The target is a DUF192 domain-containing protein from Idiomarina tyrosinivorans, possibly a single domain of it.

Target sequence: MQGAQTLWPRATLMKQFSQRLIGLIGRQHLHADEAYWFPYCRAIHTFGMQQPLDLIAVDKGMQIVAVERFVLPNRSCRFRGAYGVIETLAGCYWPLEHWIGRVLTIEQGGSDESNSCRIDLCER

Starting nanobody, numbered sequentially along its chain: QVQLQESGGGLVQPGGSLRLSCAASGDIFSIDTIGWYRQSPGKQRELVATIDTDGQTAHVYSVKGRFTISRENAKNAWYLQMNSLKPEDTGVYYCHAYTENKEHSWGQGTQVTVSS

This is the structural model for those sequences.
């Protein structure tokens, strides 16, 4: 099998409210290879952010269902029907809009980092 | 389709300034966001700054306070004013357009070299 394409090698899983608060503080200096994965989430706000974001909504099958680019600080976005949302630094190189319907996978890290993961695009 | 043409790159000493220009043609009324990106040798292209149709701007931390994206009111041209340039700013700078139809257009790039 041809290997899956890694989109964000330094992602963080945000399962609980306390992790989301701590992660928000840490998101002040996002790098292009980083992402935050928010399962069970249909809405994202950017209050307190210093950099613009790209937002990727997925369904329960981890299919990409919506992409919002260049979301400025002090905004909110709602994704009707989403299972979860991925946040990354705006200007993501990947042609995400052409990948609506494609499936993502979350590969958890085995190292000492809590909630560390990698987000890959599945082969078709 | 949107076509983009960059200009204004060159060689400059550390601490110097350059102003990059981006001219758009074609379906320019479909443009939602203009961005400047840069690519250093051996690295992926990275966002530098964006400006939307309302004139709202955003800059990445590495250039904040030194670079300013702007738009010429009378023309369909955009600028990146680069001040206090550092050797790490060296790279090819690309103008980018993101449209209402979620299409991406890129210019050919202009070289910026910061060296003594």
């Amino acid at each position: 099998m041809q290997g899956a394409q890694t989109l964000w090698p330094r992602a963080t899983l945000m399962k609980q409210f306390s992790q989301r608060l701590i992660g928000l503080i840490g998101r002040q200096h996002l790098h292009a290879d980083e992402a935050y994965w928010f399962p069970y989430c249909r809405a994202i706000h950017t209050f307190g952010m210093q950099q613009p974001l790209d937002l990727i909504a997925v369904d329960k099958g981890m299919q990409i269902v919506a992409v919002e680019r260049f979301v400025l600080p002090n905004r909110s976005c709602r994704f009707r029907g989403a299972y979860g949302v991925i946040e990354t630094l705006a200007g993501c190189y990947w042609p995400l809009e052409h990948w609506i319907g494609r499936v993502l996978t979350i590969e958890q890290g085995g190292s000492d980092e809590s909630n560390s993961c990698r987000i890959d695009l599945c082969e078709r | 389709q949107v076509q983009l043409q960059e200009s204004g790159g060159g060689l400059v000493q550390p601490g110097g300034s350059l102003r990059l220009s981006c001219a758009a043609s074609g379906d320019i009324f479909s443009i939602d966001t203009i961005g400047w990106y840069r690519q250093s040798p051996g690295k992926q292209r990275e966002l530098v700054a964006t400006i939307d149709t309302d004139g709202q701007t955003a800059h990445v931390y590495s250039v904040k306070g030194r670079f300013t994206i702007s738009r010429e009111n009378a023309k369909n041209a955009w600028y990146l004013q680069m001040n206090s340039l550092k050797p790490e700013d060296t790279g090819v700078y690309y103008c980018h357009a993101y449209t209402e139809n979620k299409e991406h257009s890129w210019g050919q790039g202009t070289q910026v070299t910061v060296s003594s």

Every structure and outcome here reflects how a computational model sees the interface, and none is a laboratory measurement.

What happens when the binder has valine in place of Thr33 and asparagine in place of His104? In the starting design, our initial template, Thr33 in CDR1 rests against the target's Phe70, and His104 in CDR3 grazes its Arg69 and Glu97.

Prediction: Affinity is much lower. The variant cannot be placed reliably on the target, so no contacts show which change is responsible.

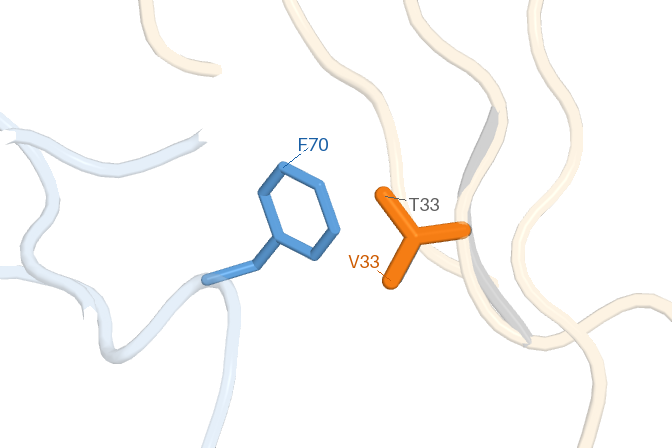
Valine in place of Thr33, overlaid on the template's pose near target Phe70, with old side chains gray, new ones orange and target residues blue. Throughout, dashed lines are the polar contacts of just the one model drawn; the description keeps to bonds found in a majority of the models.

What about glutamine in place of Asp52 and glycine in place of His104? Asp52, in CDR2, only brushes the target's Leu72, and His104 is similarly peripheral.

Prediction: Affinity is essentially unchanged, and the template stays. Gln52 meets target Leu72 and hydrogen-bonds to the backbone of Phe70, but Gly104 makes no lasting contact and the binder's His96 leaves Phe70. Gains and losses may cancel.

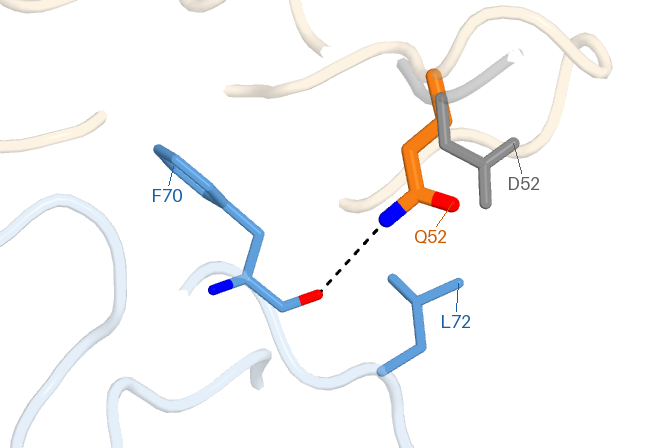
Glutamine in place of Asp52, with target Phe70 and Leu72.

How does the binder fare with arginine in place of Asp32 in CDR1 and valine in place of Ile51 in CDR2? Neither original residue touches the target consistently.

Prediction: Affinity is higher, and this variant becomes the template. Arg32 hydrogen-bonds to the backbone of target Arg69, while Val51 stays out of contact. Arginine's reach, and the removal of an acid near the target's Glu68, plausibly help, though the two changes are not tested separately.

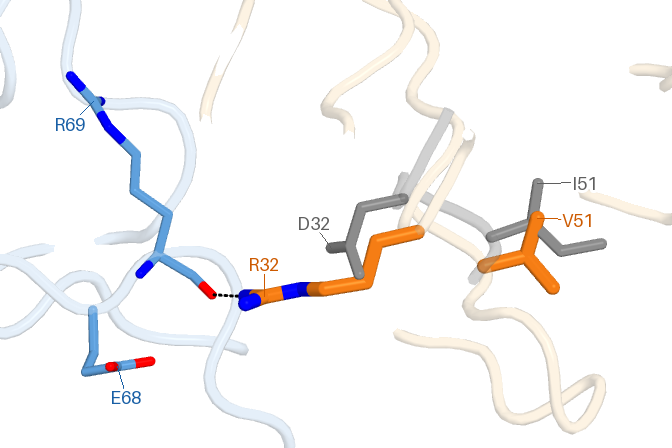
Arginine in place of Asp32 and valine in place of Ile51, with target Glu68 and Arg69.

What follows from methionine in place of Asp52 and phenylalanine in place of Lys102? Asp52 now lies against the target's Leu72. Lys102, in CDR3, hydrogen-bonds to the target backbone at Val67 and leans on Glu97.

Prediction: The pair is expected to diminish binding sharply. Met52 touches target Phe70 and Leu72, but Phe102 loses the hydrogen bond and scarcely reaches Glu97. An aromatic ring probably suits this acidic patch poorly.

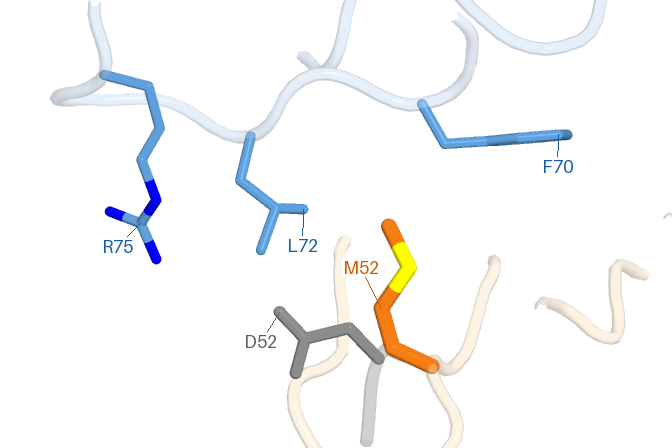
Methionine in place of Asp52, with target Phe70, Leu72 and Arg75.

What if the binder takes valine in place of Thr33, threonine in place of Gln56, and arginine in place of both Glu100 and Lys102? On the target, Thr33 touches Phe70, Gln56 in CDR2 skims Leu72 and Arg75, and Lys102 holds Val67 and Glu97. Glu100 in CDR3 has no stable contact.

Prediction: Together these boost binding, and all four enter the template. Arg102 keeps lysine's contacts and adds a salt bridge to target Glu68. Thr56 settles against target Leu72 and hydrogen-bonds to Arg75, which also gains a salt bridge from the binder's Asp54. Val33 stays on Phe70, so valine is tolerable here, and Arg100 remains free. Better charge pairing is a likely reason, but no single change can be credited.

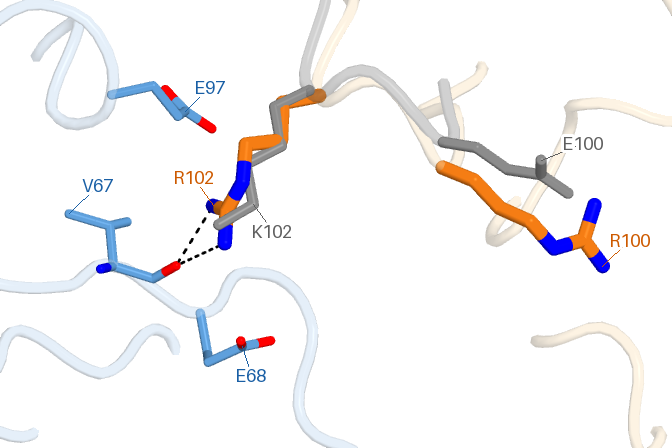
Arginine in place of Lys102 and Glu100, with target Val67, Glu68 and Glu97.

What comes of glycine in place of Arg32, asparagine in place of Asp52, and proline in place of both Asp54 and Tyr98? Arg32 holds the backbone of target Arg69, and both aspartates now pair with target Arg75. Tyr98, in CDR3, lies against the target's Arg69 and Phe70 and hydrogen-bonds to Glu97.

Prediction: Affinity falls steeply, and no dependable bound structure emerges. Removing so many contacting groups probably unseats the binder, and the prolines may distort its loops.

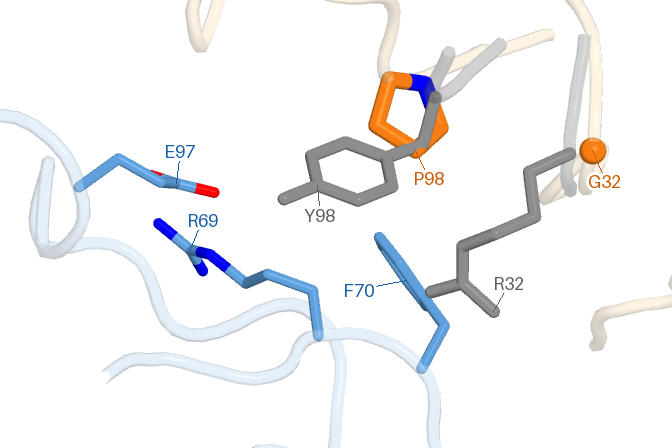
Proline in place of Tyr98 and glycine in place of Arg32, overlaid on the template's pose near target Arg69, Phe70 and Glu97.

How about serine in place of Phe29 and isoleucine in place of Thr50? Phe29 in CDR1 makes no regular target contact, while Thr50 in CDR2 touches the target's Pro52 and Leu72.

Prediction: Affinity rises, making this the new template. Ile50 spans target Pro52, Phe70 and Leu72, and the binder's His104 also reaches Phe70. Ser29 makes no contact, so the likelier explanation is that a larger, nonpolar side chain at 50 fills this hydrophobic patch better.

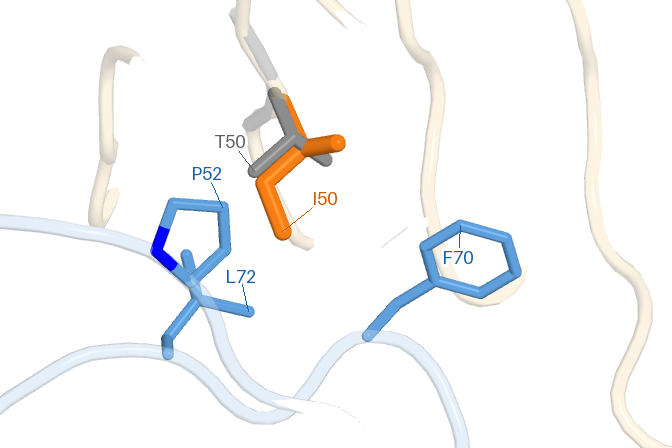
Isoleucine in place of Thr50, with target Pro52, Phe70 and Leu72.

What is the effect of glutamate in place of Asp52 and phenylalanine in place of Tyr98? Asp52 contacts the target's Leu72 and Arg75, and Tyr98 its Arg69, Phe70 and Glu97.

Prediction: Affinity is lower. Glu52 keeps both contacts, but Phe98 no longer reaches target Glu97, and the binder's Thr56 loses its hydrogen bond to Arg75. Both the tyrosine hydroxyl and the shorter acid may matter.

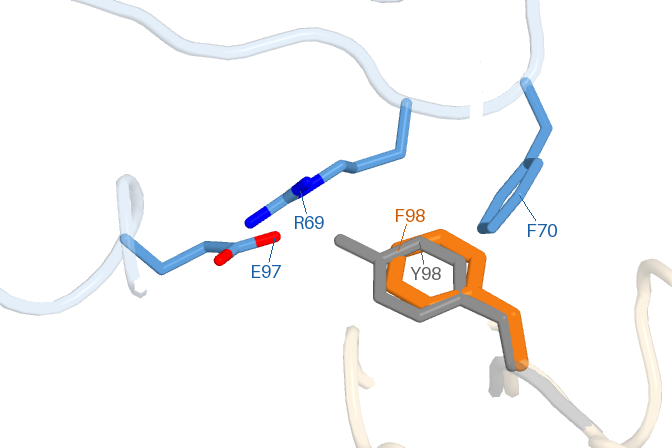
Phenylalanine in place of Tyr98, with target Arg69, Phe70 and Glu97.

What happens in CDR2 with glutamate in place of Asp54 and leucine in place of His59? Asp54 forms a salt bridge with the target's Arg75, and His59 grazes its Gln50, Gln51 and Pro52.

Prediction: These changes diminish binding. Glu54 loses the salt bridge despite keeping its charge, and Leu59 remains marginal. The longer acid may be badly positioned for target Arg75.

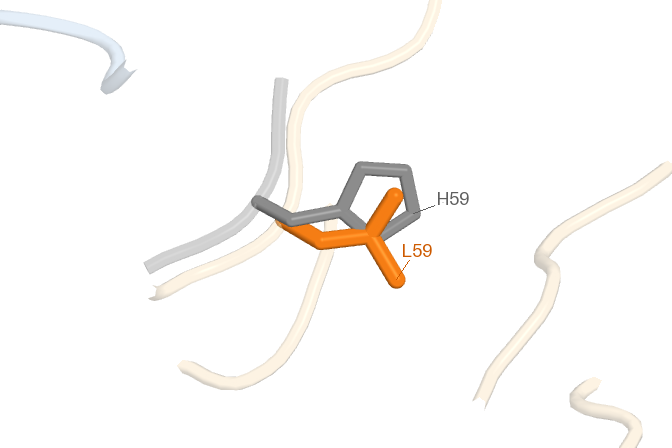
Leucine in place of His59, with no target residue near enough to draw.

And lysine in place of Arg32, with asparagine in place of Asp52? Arg32 bonds to the backbone of target Arg69, while Asp52 engages target Leu72 and Arg75.

Prediction: Affinity drops. Lys32 finds no lasting partner, and neutral Asn52 keeps target Leu72 but loses the salt bridge. Each substitution looks conservative, yet each removes a polar link that probably helps.

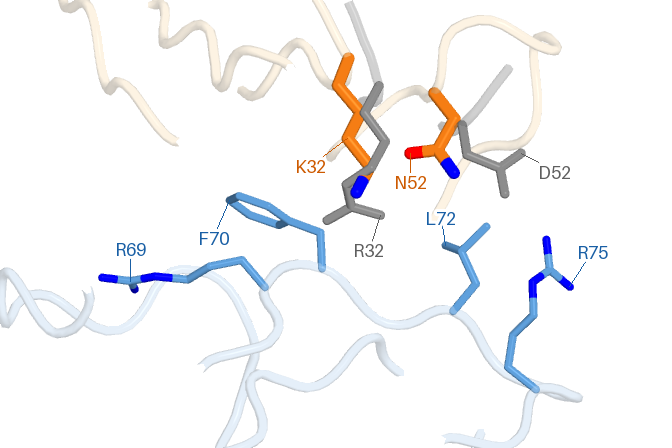
Asparagine in place of Asp52 and lysine in place of Arg32, with target Arg69, Phe70, Leu72 and Arg75.

What if asparagine in place of Asp52 comes with aspartate in place of Tyr98? Asp52 pairs with the target's Arg75, and Tyr98 covers its Arg69, Phe70 and Glu97.

Prediction: Affinity is far lower. The salt bridge again disappears, and Asp98 touches only target Phe70. The steeper fall than in the previous variant suggests that a small acid is a poor substitute for the ring, especially near target Glu97.

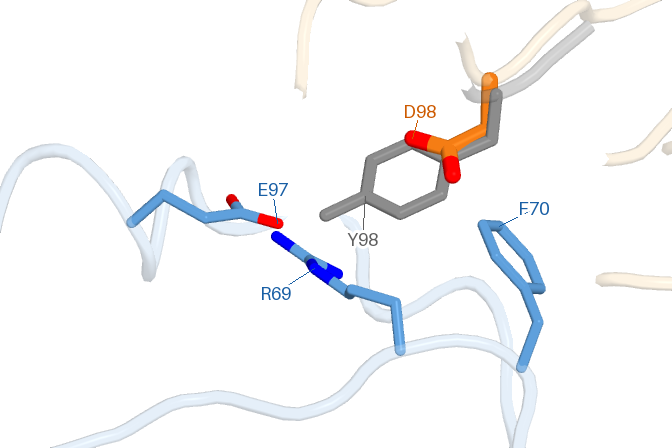
Aspartate in place of Tyr98, with target Arg69, Phe70 and Glu97.

How does threonine in place of Asp52 combine with phenylalanine in place of Tyr98? The original residues again reach the target's Leu72 and Arg75, and its Arg69, Phe70 and Glu97, respectively.

Prediction: This combination greatly diminishes binding. Thr52 loses target Arg75, Phe98 loses Glu97, and the binder's Ile50 slips off Leu72. The earlier Glu52 variant, which also has Phe98, suffers less, pointing to the value of a negative charge at 52.

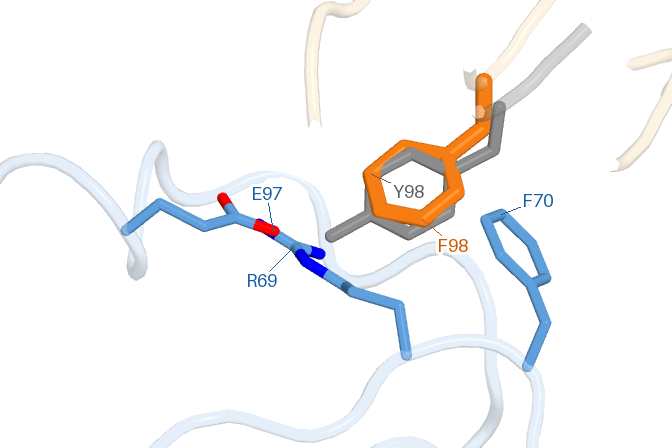
Phenylalanine in place of Tyr98, with target Arg69, Phe70 and Glu97.

What results from tryptophan in place of Asp52 and methionine in place of Ala58? Asp52 touches the target's Leu72 and Arg75, while Ala58 in CDR2 sits against its Pro52 and Pro73.

Prediction: Affinity is lower. Trp52 spreads over target Pro52, Phe70 and Leu72 and bonds to the Phe70 backbone, but gives up Arg75. Met58 loses target Pro73, and the binder's framework Leu47 loses Phe70, Ala90 and Gly91. The added bulk apparently does not repay these losses.

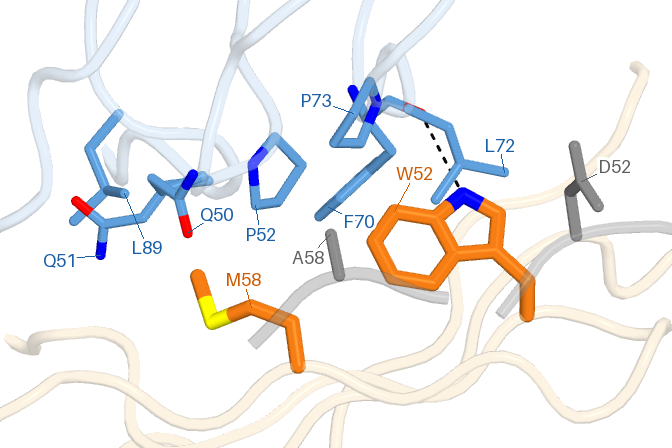
Tryptophan in place of Asp52 and methionine in place of Ala58, with target residues including Pro52, Phe70, Leu72 and Pro73.

What about aspartate in place of Thr57 and isoleucine in place of Arg102? Thr57 in CDR2 brushes the target's Leu72 and Pro73, and Arg102 bonds to its Val67 backbone and rests on Glu97.

Prediction: The changes diminish binding. Asp57 stays peripheral, and Ile102 keeps target Glu97 but loses the hydrogen bond. As with phenylalanine earlier, a nonpolar side chain seems ill-suited to 102.

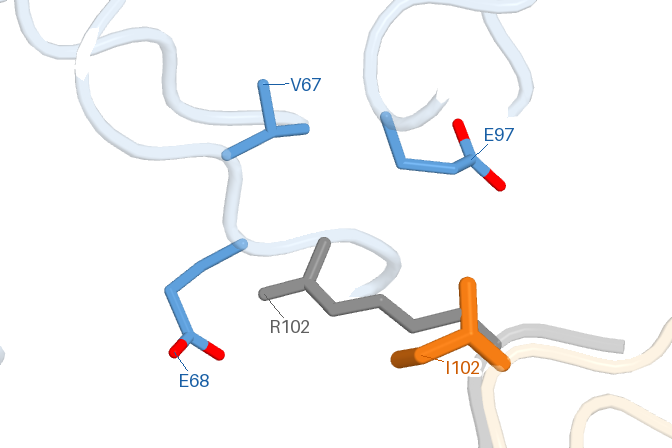
Isoleucine in place of Arg102, with target Val67, Glu68 and Glu97.

What happens with tyrosine in place of Asp54, isoleucine in place of Thr56, lysine in place of Tyr98 and asparagine in place of His104? Asp54 and Thr56 bond to the target's Arg75, while Tyr98 and His104 both contact its Phe70 and Glu97.

Prediction: Affinity is much lower, and the variant's position on the target is uncertain. Disturbing both groups of contacts is the probable cause, though the individual effects cannot be separated.

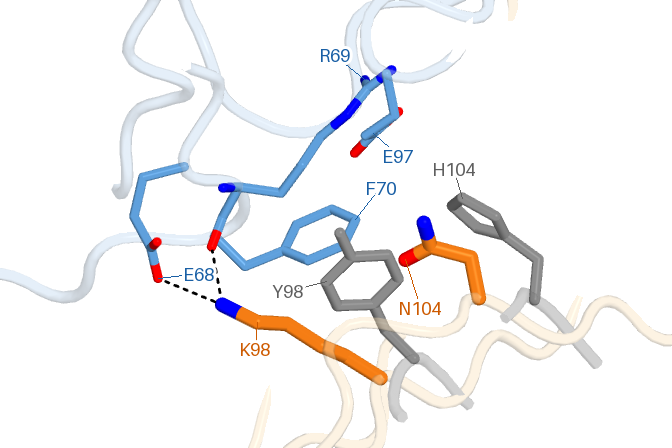
Lysine in place of Tyr98 and asparagine in place of His104, overlaid on the template's pose near target Glu68, Arg69, Phe70 and Glu97.

How does the binder respond to tryptophan in place of Val33 and threonine in place of Ile50? Both original residues touch the target's Phe70, and Ile50 also reaches its Pro52 and Leu72.

Prediction: Affinity falls sharply, and the binder shifts. Both new residues still touch target Phe70, but the binder's Arg32 loses Arg69 and its Asp52 loses Leu72 and Arg75. Earlier templates tolerate Thr50, so crowding by tryptophan is the likelier cause of the shift.

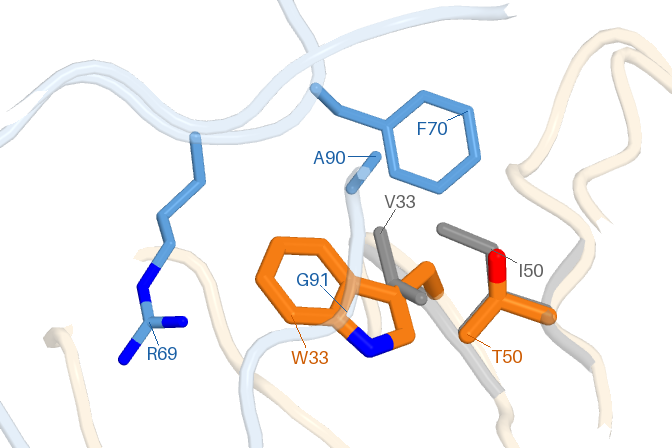
Threonine in place of Ile50 and tryptophan in place of Val33, with the template overlaid on the new pose near target Arg69, Phe70, Ala90 and Gly91.

The best design overall is the template carrying Ser29, Arg32, Val33, Ile50, Val51, Thr56, Arg100 and Arg102. Its interface is modelled with confidence, and its predicted affinity is far higher than the starting nanobody's.

Final sequence: QVQLQESGGGLVQPGGSLRLSCAASGDISSIRVIGWYRQSPGKQRELVAIVDTDGTTAHVYSVKGRFTISRENAKNAWYLQMNSLKPEDTGVYYCHAYTRNREHSWGQGTQVTVSS

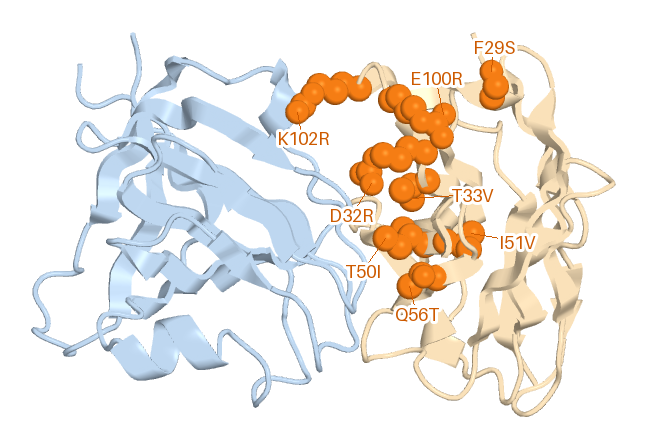
The final complex, with the target pale blue, the binder pale orange and side chains that differ from the start as orange spheres.

The predictions favor a binder that covers the target's Phe70, Pro52 and Leu72 with compact nonpolar side chains: valine at 33, isoleucine at 50 and alanine at 58. The binder's Leu47, His96, Tyr98 and His104 complete the enclosure of Phe70, with Tyr98 and His104 also reaching target Glu97.

Around this core, they favor well-placed polar partners. Target Arg75 is best met by aspartates at binder positions 52 and 54 and a threonine at 56. Arginines at 32 and 102 reach the target backbone at Arg69 and Val67, near the acidic Glu68 and Glu97.

They disfavor great bulk at 33, nonpolar residues at 102, replacing Tyr98, and neutralizing or lengthening the aspartates once these pair with target Arg75. Since every variant combines changes, these preferences remain inferences.